The starting design is a nanobody modelled against a peptidase S1 from Desertifilum.

Target: MIQQLWSKSVLAIAIATLSTTPLLAQTANFEGLSLATGFRRASASGNTGGSVSLSTIANTDRYNNFCIGYGGTNPDHIIELQNNFPSLRFRVNTPNEATLVIQGPDGMRCVTSTTMNPNTVLEDTNWPSGSYRVWVGSKDAGDRFRYNLVVQER

Starting nanobody, numbered sequentially along the chain: QVQLVETGGGLVQAGGSLRLSCVASGGTFNIPIMGWFRQAPGKERDFVAGIFLERGITYYQDSVKGRFTISRDNAKNTVYLQMNSLKPEDTAVYYCKAVVPKSNIGYRQKEVWGRGTLVTVSS

The two are predicted to dock like this:
Amino acid sequence: MIQQLWSKSVLAIAIATLSTTPLLAQTANFEGLSLATGFRRASASGNTGGSVSLSTIANTDRYNNFCIGYGGTNPDHIIELQNNFPSLRFRVNTPNEATLVIQGPDGMRCVTSTTMNPNTVLEDTNWPSGSYRVWVGSKDAGDRFRYNLVVQER
Amino acid sequence: QVQLVETGGGLVQAGGSLRLSCVASGGTFNIPIMGWFRQAPGKERDFVAGIFLERGITYYQDSVKGRFTISRDNAKNTVYLQMNSLKPEDTAVYYCKAVVPKSNIGYRQKEVWGRGTLVTVSS
């Protein structure tokens, strides 16, 4: 039986452990959040600014919403949910027009600001615990503006 | 209820062009987003292009960028897809989609699809 990790002699045995860097390292442009039941409300600040179409992450989400907007290749925030949450609300606070793309263990959730949803609110049920990659996009490629991403228990 | 009707499909030789039209009718208003999807035989339906109708902001799948142009005519409630430099791999049924809000806070939306129009690109 192969022993643990590194101490097993040298022989590299393949430890190819290093090869795991991309899978183990989660890189985000801005601060992340780690949320447990009872947090009520948390926020993370960021900036838009990128020319990569967010449709490259997914065309549509689990409800067939368009996953569009522009941003970078790395997620802007990584949010760890320590528990399952029955309901969460995400909001992008900015006077500018934003989009929101969330990739989680159970798939995609996407929303775009509109005149009827100017703060890009996304409220959904049944959020399994795990890692959530979040992109906050702009409607125009390369458009740069500040935002505050707010997450609330509902 | 909003209805979508696509026209403009047909048979074209590689390198040729087609213009698809999607006319929206029957709805009362405020369709924020429309787009085109396509489905080739044996494949999943893929996004092609989308447009935010209020501001005319457009989005494209990478494989069609520079060849396809989505546009709108709000007076006619119509969205167009101009397809240039067509390739055999563009052969598919092209569907128009509209997203119709169900509420002011609506993350959950009603999707409306057209019947589709067949585009065949021969070599």

The binder's I33, F37, F47, K97 and V99 gather around target F66. Its CDR2 loop reaches target I68, Y70 and K139, while CDR3 lies against target Y63 and D124. None of these designs has been made or tested, so all structures and outcomes are computed.

Q: Binder Y107, in CDR3, hydrogen-bonds to target D61 and rests against Y63, C110 and L122. What's the binding verdict on Y107M?

A: Favorable: predicted binding is stronger, and this becomes the running best. Methionine gives up the D61 bond but keeps Y63 and L122, and its backbone pairs with that of target E123. A flexible, nonpolar chain may let the loop settle better.

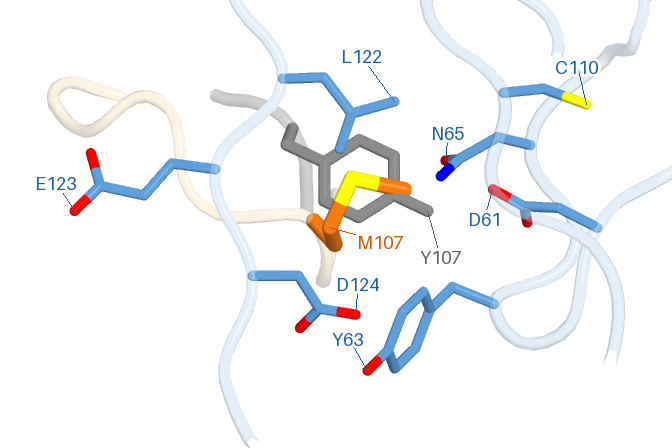
Y107M near target Y63, L122 and E123, with the old side chain gray, the new one orange and target residues blue. The close-ups each come from a single predicted structure, whose polar contacts are dashed; the description keeps to bonds found in a majority of the models.

Q: Binder Y59 lies along target I68 and Y70, while binder K97 touches target F66 and bonds to the N64 backbone. Is binding preserved, improved or reduced following Y59R and K97D?

A: Greatly reduced, the model predicts, so both are dropped. No reliable pose emerges. Losing either the aromatic ring or lysine's reach and charge could be responsible.

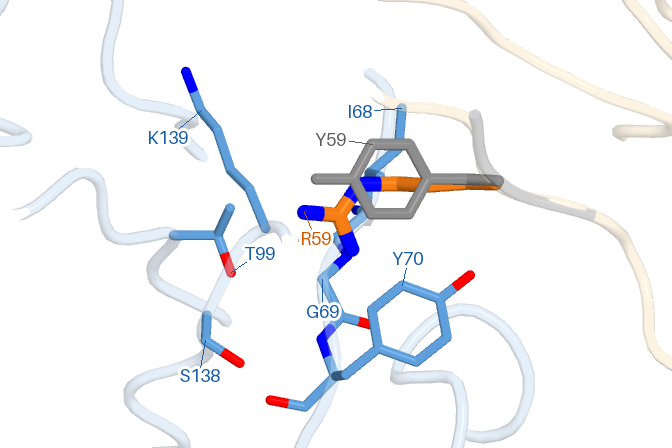
Y59R near target I68, Y70 and K139, with the designs superimposed.

Q: Binder M107 sits against target Y63, R109, L122 and D124. Does M107D make the binder stickier?

A: No, it is predicted to be less sticky, and methionine stays. The pose is uncertain, but aspartate is probably too short and charged for this partly nonpolar site, which already has acidic neighbors.

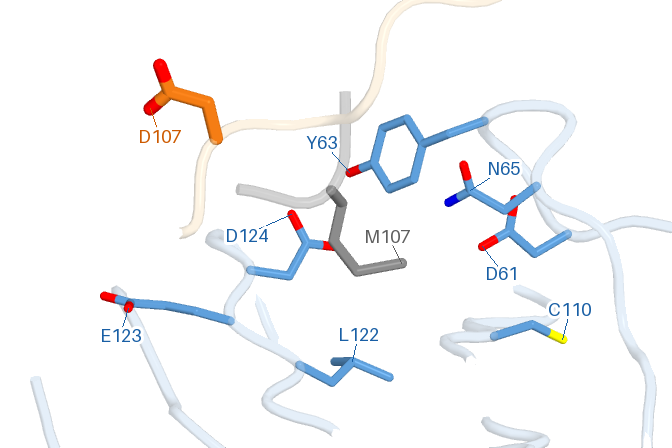
M107D near target Y63, L122 and D124, with the designs superimposed.

Q: Binder P32, in CDR1, touches target T114. Does P32E affect binding?

A: It seems to: predicted binding improves, and the swap is kept. Glutamate still meets T114 and adds hydrogen bonds to the side chain and backbone of target T115. Proline's ring cannot make these bonds, which may explain the gain.

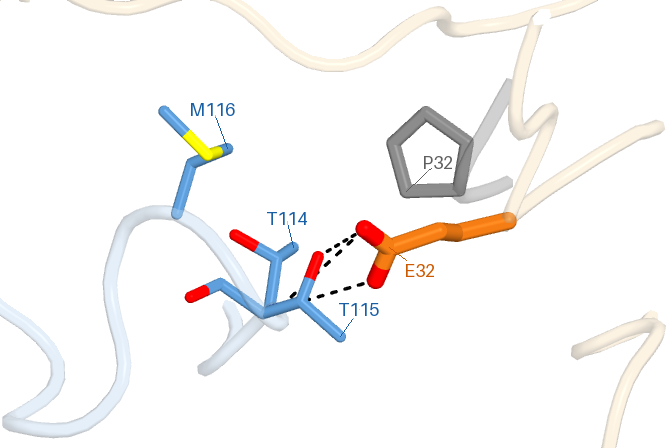
P32E beside target T114, T115 and M116.

Q: In CDR3, binder K102 grazes target M116, and binder G106 grazes target E123. What happens to binding with K102T and G106S?

A: Predicted binding increases, and both carry forward. T102 remains peripheral and S106 finds no lasting partner, although binder I105 now meets target N117. The swapped residues' own contacts do not explain the result.

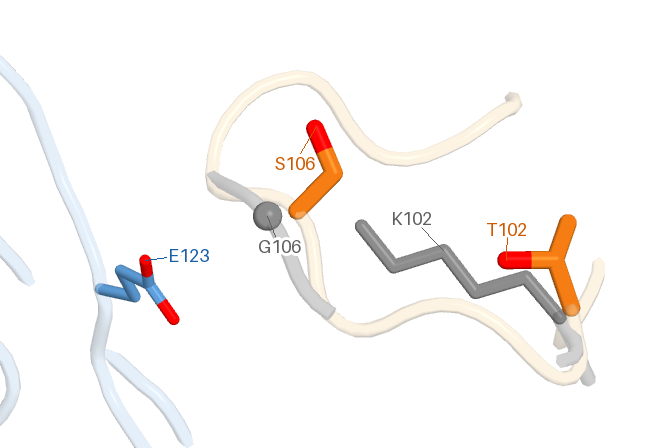
K102T and G106S, with target E123.

Q: Binder I33 leans on target F66, and binder S103 brushes target M116. What's the verdict on I33L with S103P?

A: Favorable: computed binding is stronger, and both join the running best. Leucine reaches target I68 as well as F66, while proline only skims M116. Broader nonpolar contact or a stiffer CDR3 could be the reason.

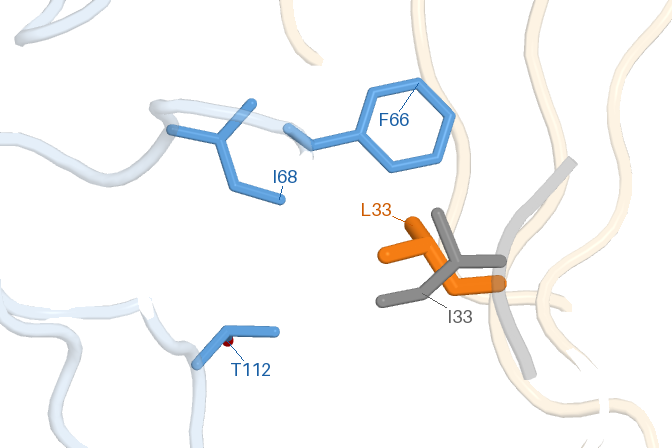
I33L near target F66, I68 and T112.

Q: Binder F52, in CDR2, contacts target I68, T112 and K139, while binder E111 lightly touches target Y63 and N64. Is binding preserved, improved or reduced following F52D and E111D?

A: Improved in the prediction, so both stay. Neither aspartate makes firm contact. However, binder E32 trades target T115 for a salt bridge with K139, and framework residues F37 and F47 gain contact with target N64 and T60, respectively. The binder may be reseating itself, though neither swap can be credited alone.

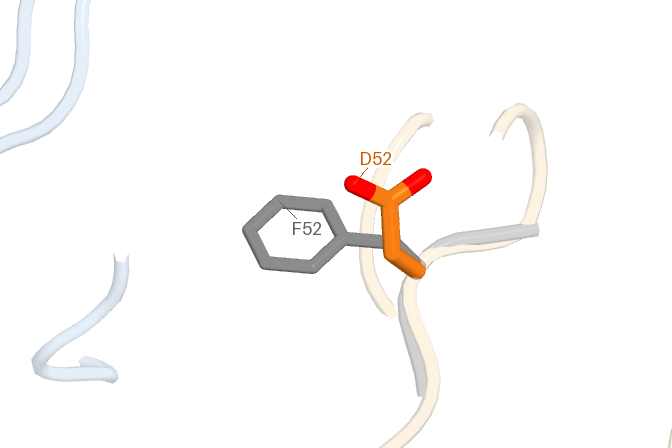
F52D with the designs superimposed and no target residue close enough to draw.

Q: Binder M107 nestles among target Y63, C110 and L122, and binder D111 skims target N64 and N65. Do M107E and D111S make the binder stickier?

A: No, less sticky by prediction, and both are discarded. Neither new residue holds on to the target, and binder L33 loses target I68. This fits the earlier aspartate result at 107, though D111S may contribute.

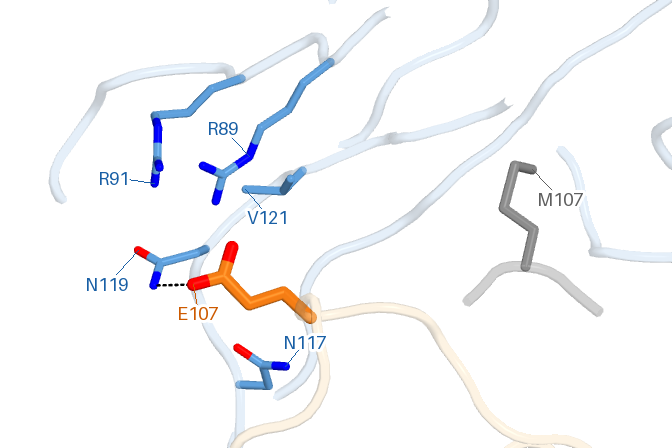
M107E near target R89, N117 and V121, with the designs superimposed.

Q: Binder E32 pairs with target K139, binder I57 touches target Y70, and binder I105 meets target V121 and E123. Do E32Y, I57V and I105V together affect binding?

A: They seem to: modelled binding improves, and all three carry forward. Y32 rests on target T114 and bonds to the T115 backbone. V57 only grazes Y70, and V105 keeps V121. Binder M107 also regains its backbone pairing with target E123. Tyrosine may suit the threonine loop, but its share of the gain is unknown.

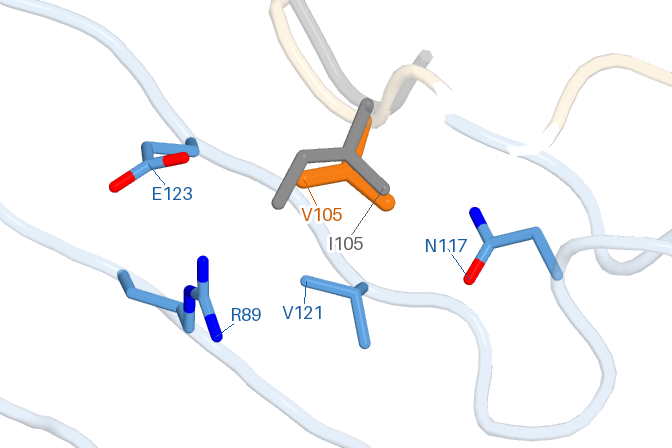
I105V near target N117, V121 and E123.

Q: Binder R108 hydrogen-bonds to target Y63 and T125 and forms a salt bridge with D124. What happens to binding with R108P?

A: Predicted binding stays about level, so the running best keeps arginine. Proline instead touches target V111 and N117, and binder M107 loses target Y63. New hydrogen bonds from binder S106 and Q109, to target E123 and N65 respectively, may offset the losses.

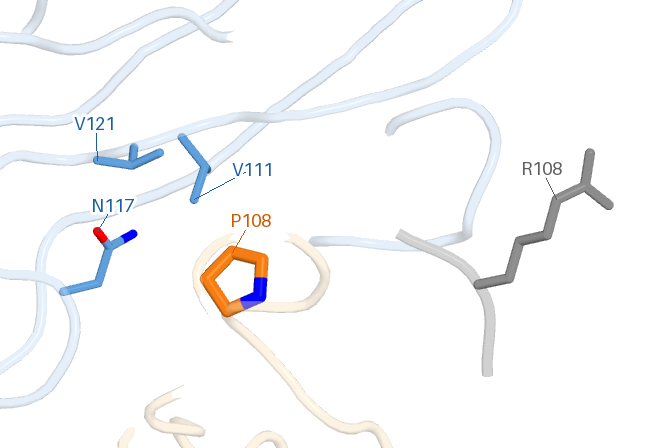
R108P near target V111, N117 and V121, with the designs superimposed.

Q: Binder Y32 sits against target T114 and T115, and binder G35 just brushes target F66. What's the verdict on Y32R with G35F?

A: Unfavorable: predicted binding is much weaker, and neither is kept. There is no dependable pose to inspect. Phenylalanine might crowd the space F66 occupies, or arginine might be repelled by target K139.

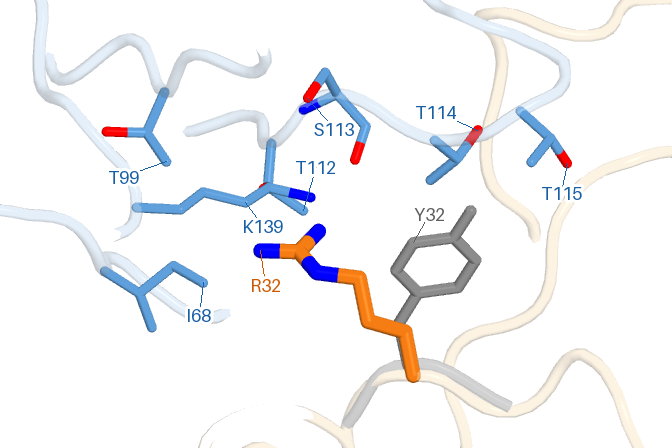
Y32R near target T114, T115 and K139, with the designs superimposed.

Q: Binder V57 grazes target Y70, binder P101 touches target M116, and binder M107 pairs its backbone with target E123. Is binding preserved, improved or reduced following V57T, P101A and M107Y?

A: Reduced, according to the model, so the running best stands. T57 and A101 keep similar contacts. Y107 recovers the bond to target D61 but loses the backbone bonds to N65 and E123. That agrees with the earlier preference for methionine, although the other swaps may matter too.

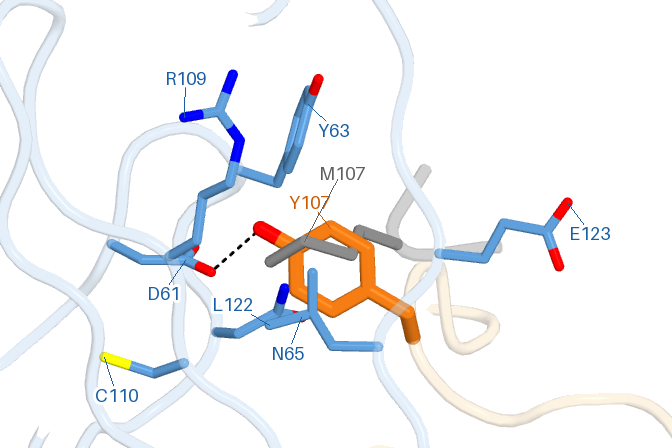
M107Y near target D61, Y63 and E123.

Q: Binder D111 makes only glancing contact with target N65. Does D111T make the binder stickier?

A: No, it is predicted to be far less sticky, and aspartate stays. Threonine has no stable partner, and binder Y60 loses its backbone bond to target N59. These changes hardly explain so large a drop. An acidic side chain here may help shape CDR3.

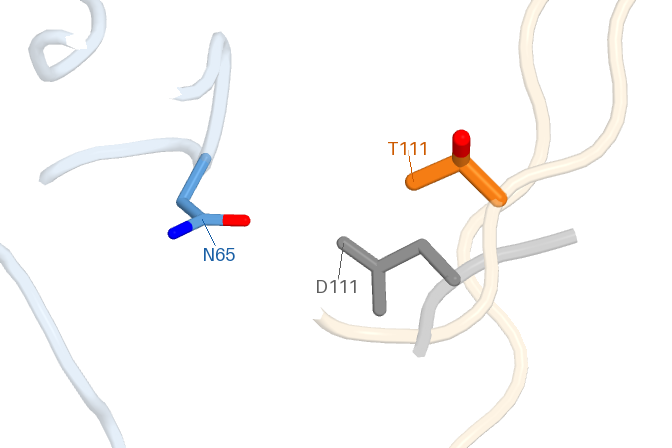
D111T beside target N65.

Q: Binder G35 lies at the edge of target F66, and binder R108 engages target Y63, D124 and T125. Do G35K and R108S affect binding?

A: They seem to: computed binding weakens sharply, with no trustworthy pose, and both are dropped. Since proline is tolerated at 108, crowding at 35 is the likelier cause, though neither bulky replacement for glycine is tried alone.

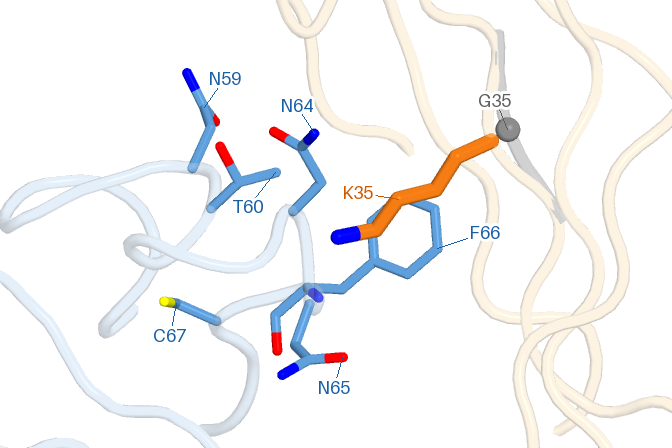
G35K near target N64, N65 and F66, with the designs superimposed.

Q: Binder L33 touches target F66 and I68. What happens to binding with L33I?

A: Predicted binding stays put, and leucine is retained. Isoleucine keeps F66 but loses I68, so that contact seems dispensable. This hints that S103P mattered more in their shared gain, though the surrounding sequence has since changed.

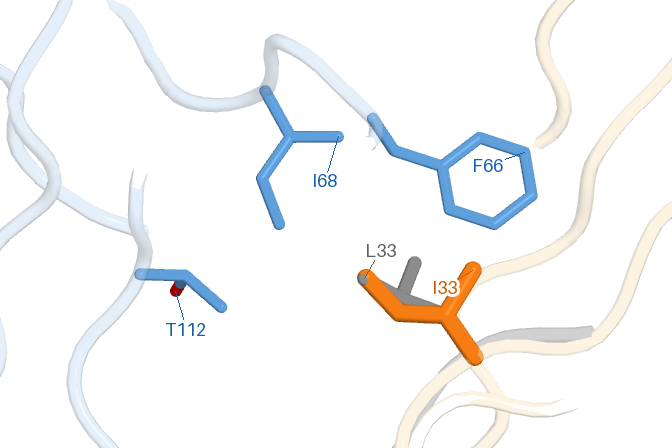
L33I near target F66, I68 and T112.

The best design overall carries P32Y, I33L, F52D, I57V, K102T, S103P, I105V, G106S, Y107M and E111D. It has a confidently modelled interface and is predicted to bind far better than the start.

Final nanobody: QVQLVETGGGLVQAGGSLRLSCVASGGTFNIYLMGWFRQAPGKERDFVAGIDLERGVTYYQDSVKGRFTISRDNAKNTVYLQMNSLKPEDTAVYYCKAVVPTPNVSMRQKDVWGRGTLVTVSS

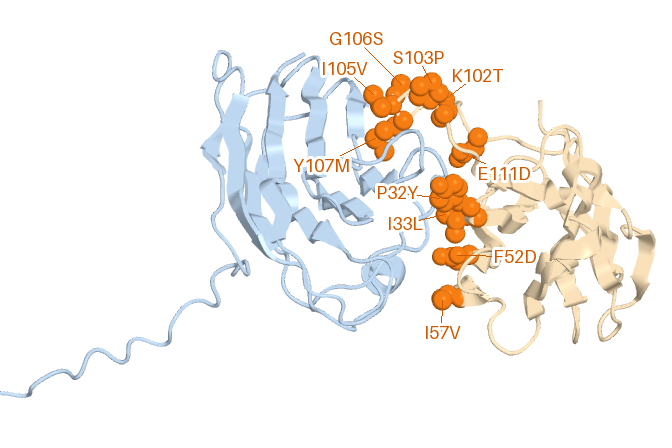
The final complex, with the target pale blue, the binder pale orange and side chains that differ from the start as orange spheres.

Against this target, the predictions favor a largely nonpolar cradle for target F66, built from binder F37, F47, V99, the stem of K97, and leucine or isoleucine at 33. They favor methionine at binder 107 against target Y63 and L122, and a side chain at 32 that can hydrogen-bond to target T115. Binder Y59 against target I68, and binder R55 paired with target E97 and D140, extend the interface. Binder 111 appears to need an acidic residue despite its slight contact.

The predictions argue against acids at binder 107 and threonine at 111. Less certainly, because these swaps come in pairs, they also discourage bulk at 35 and replacing Y59 and K97 together.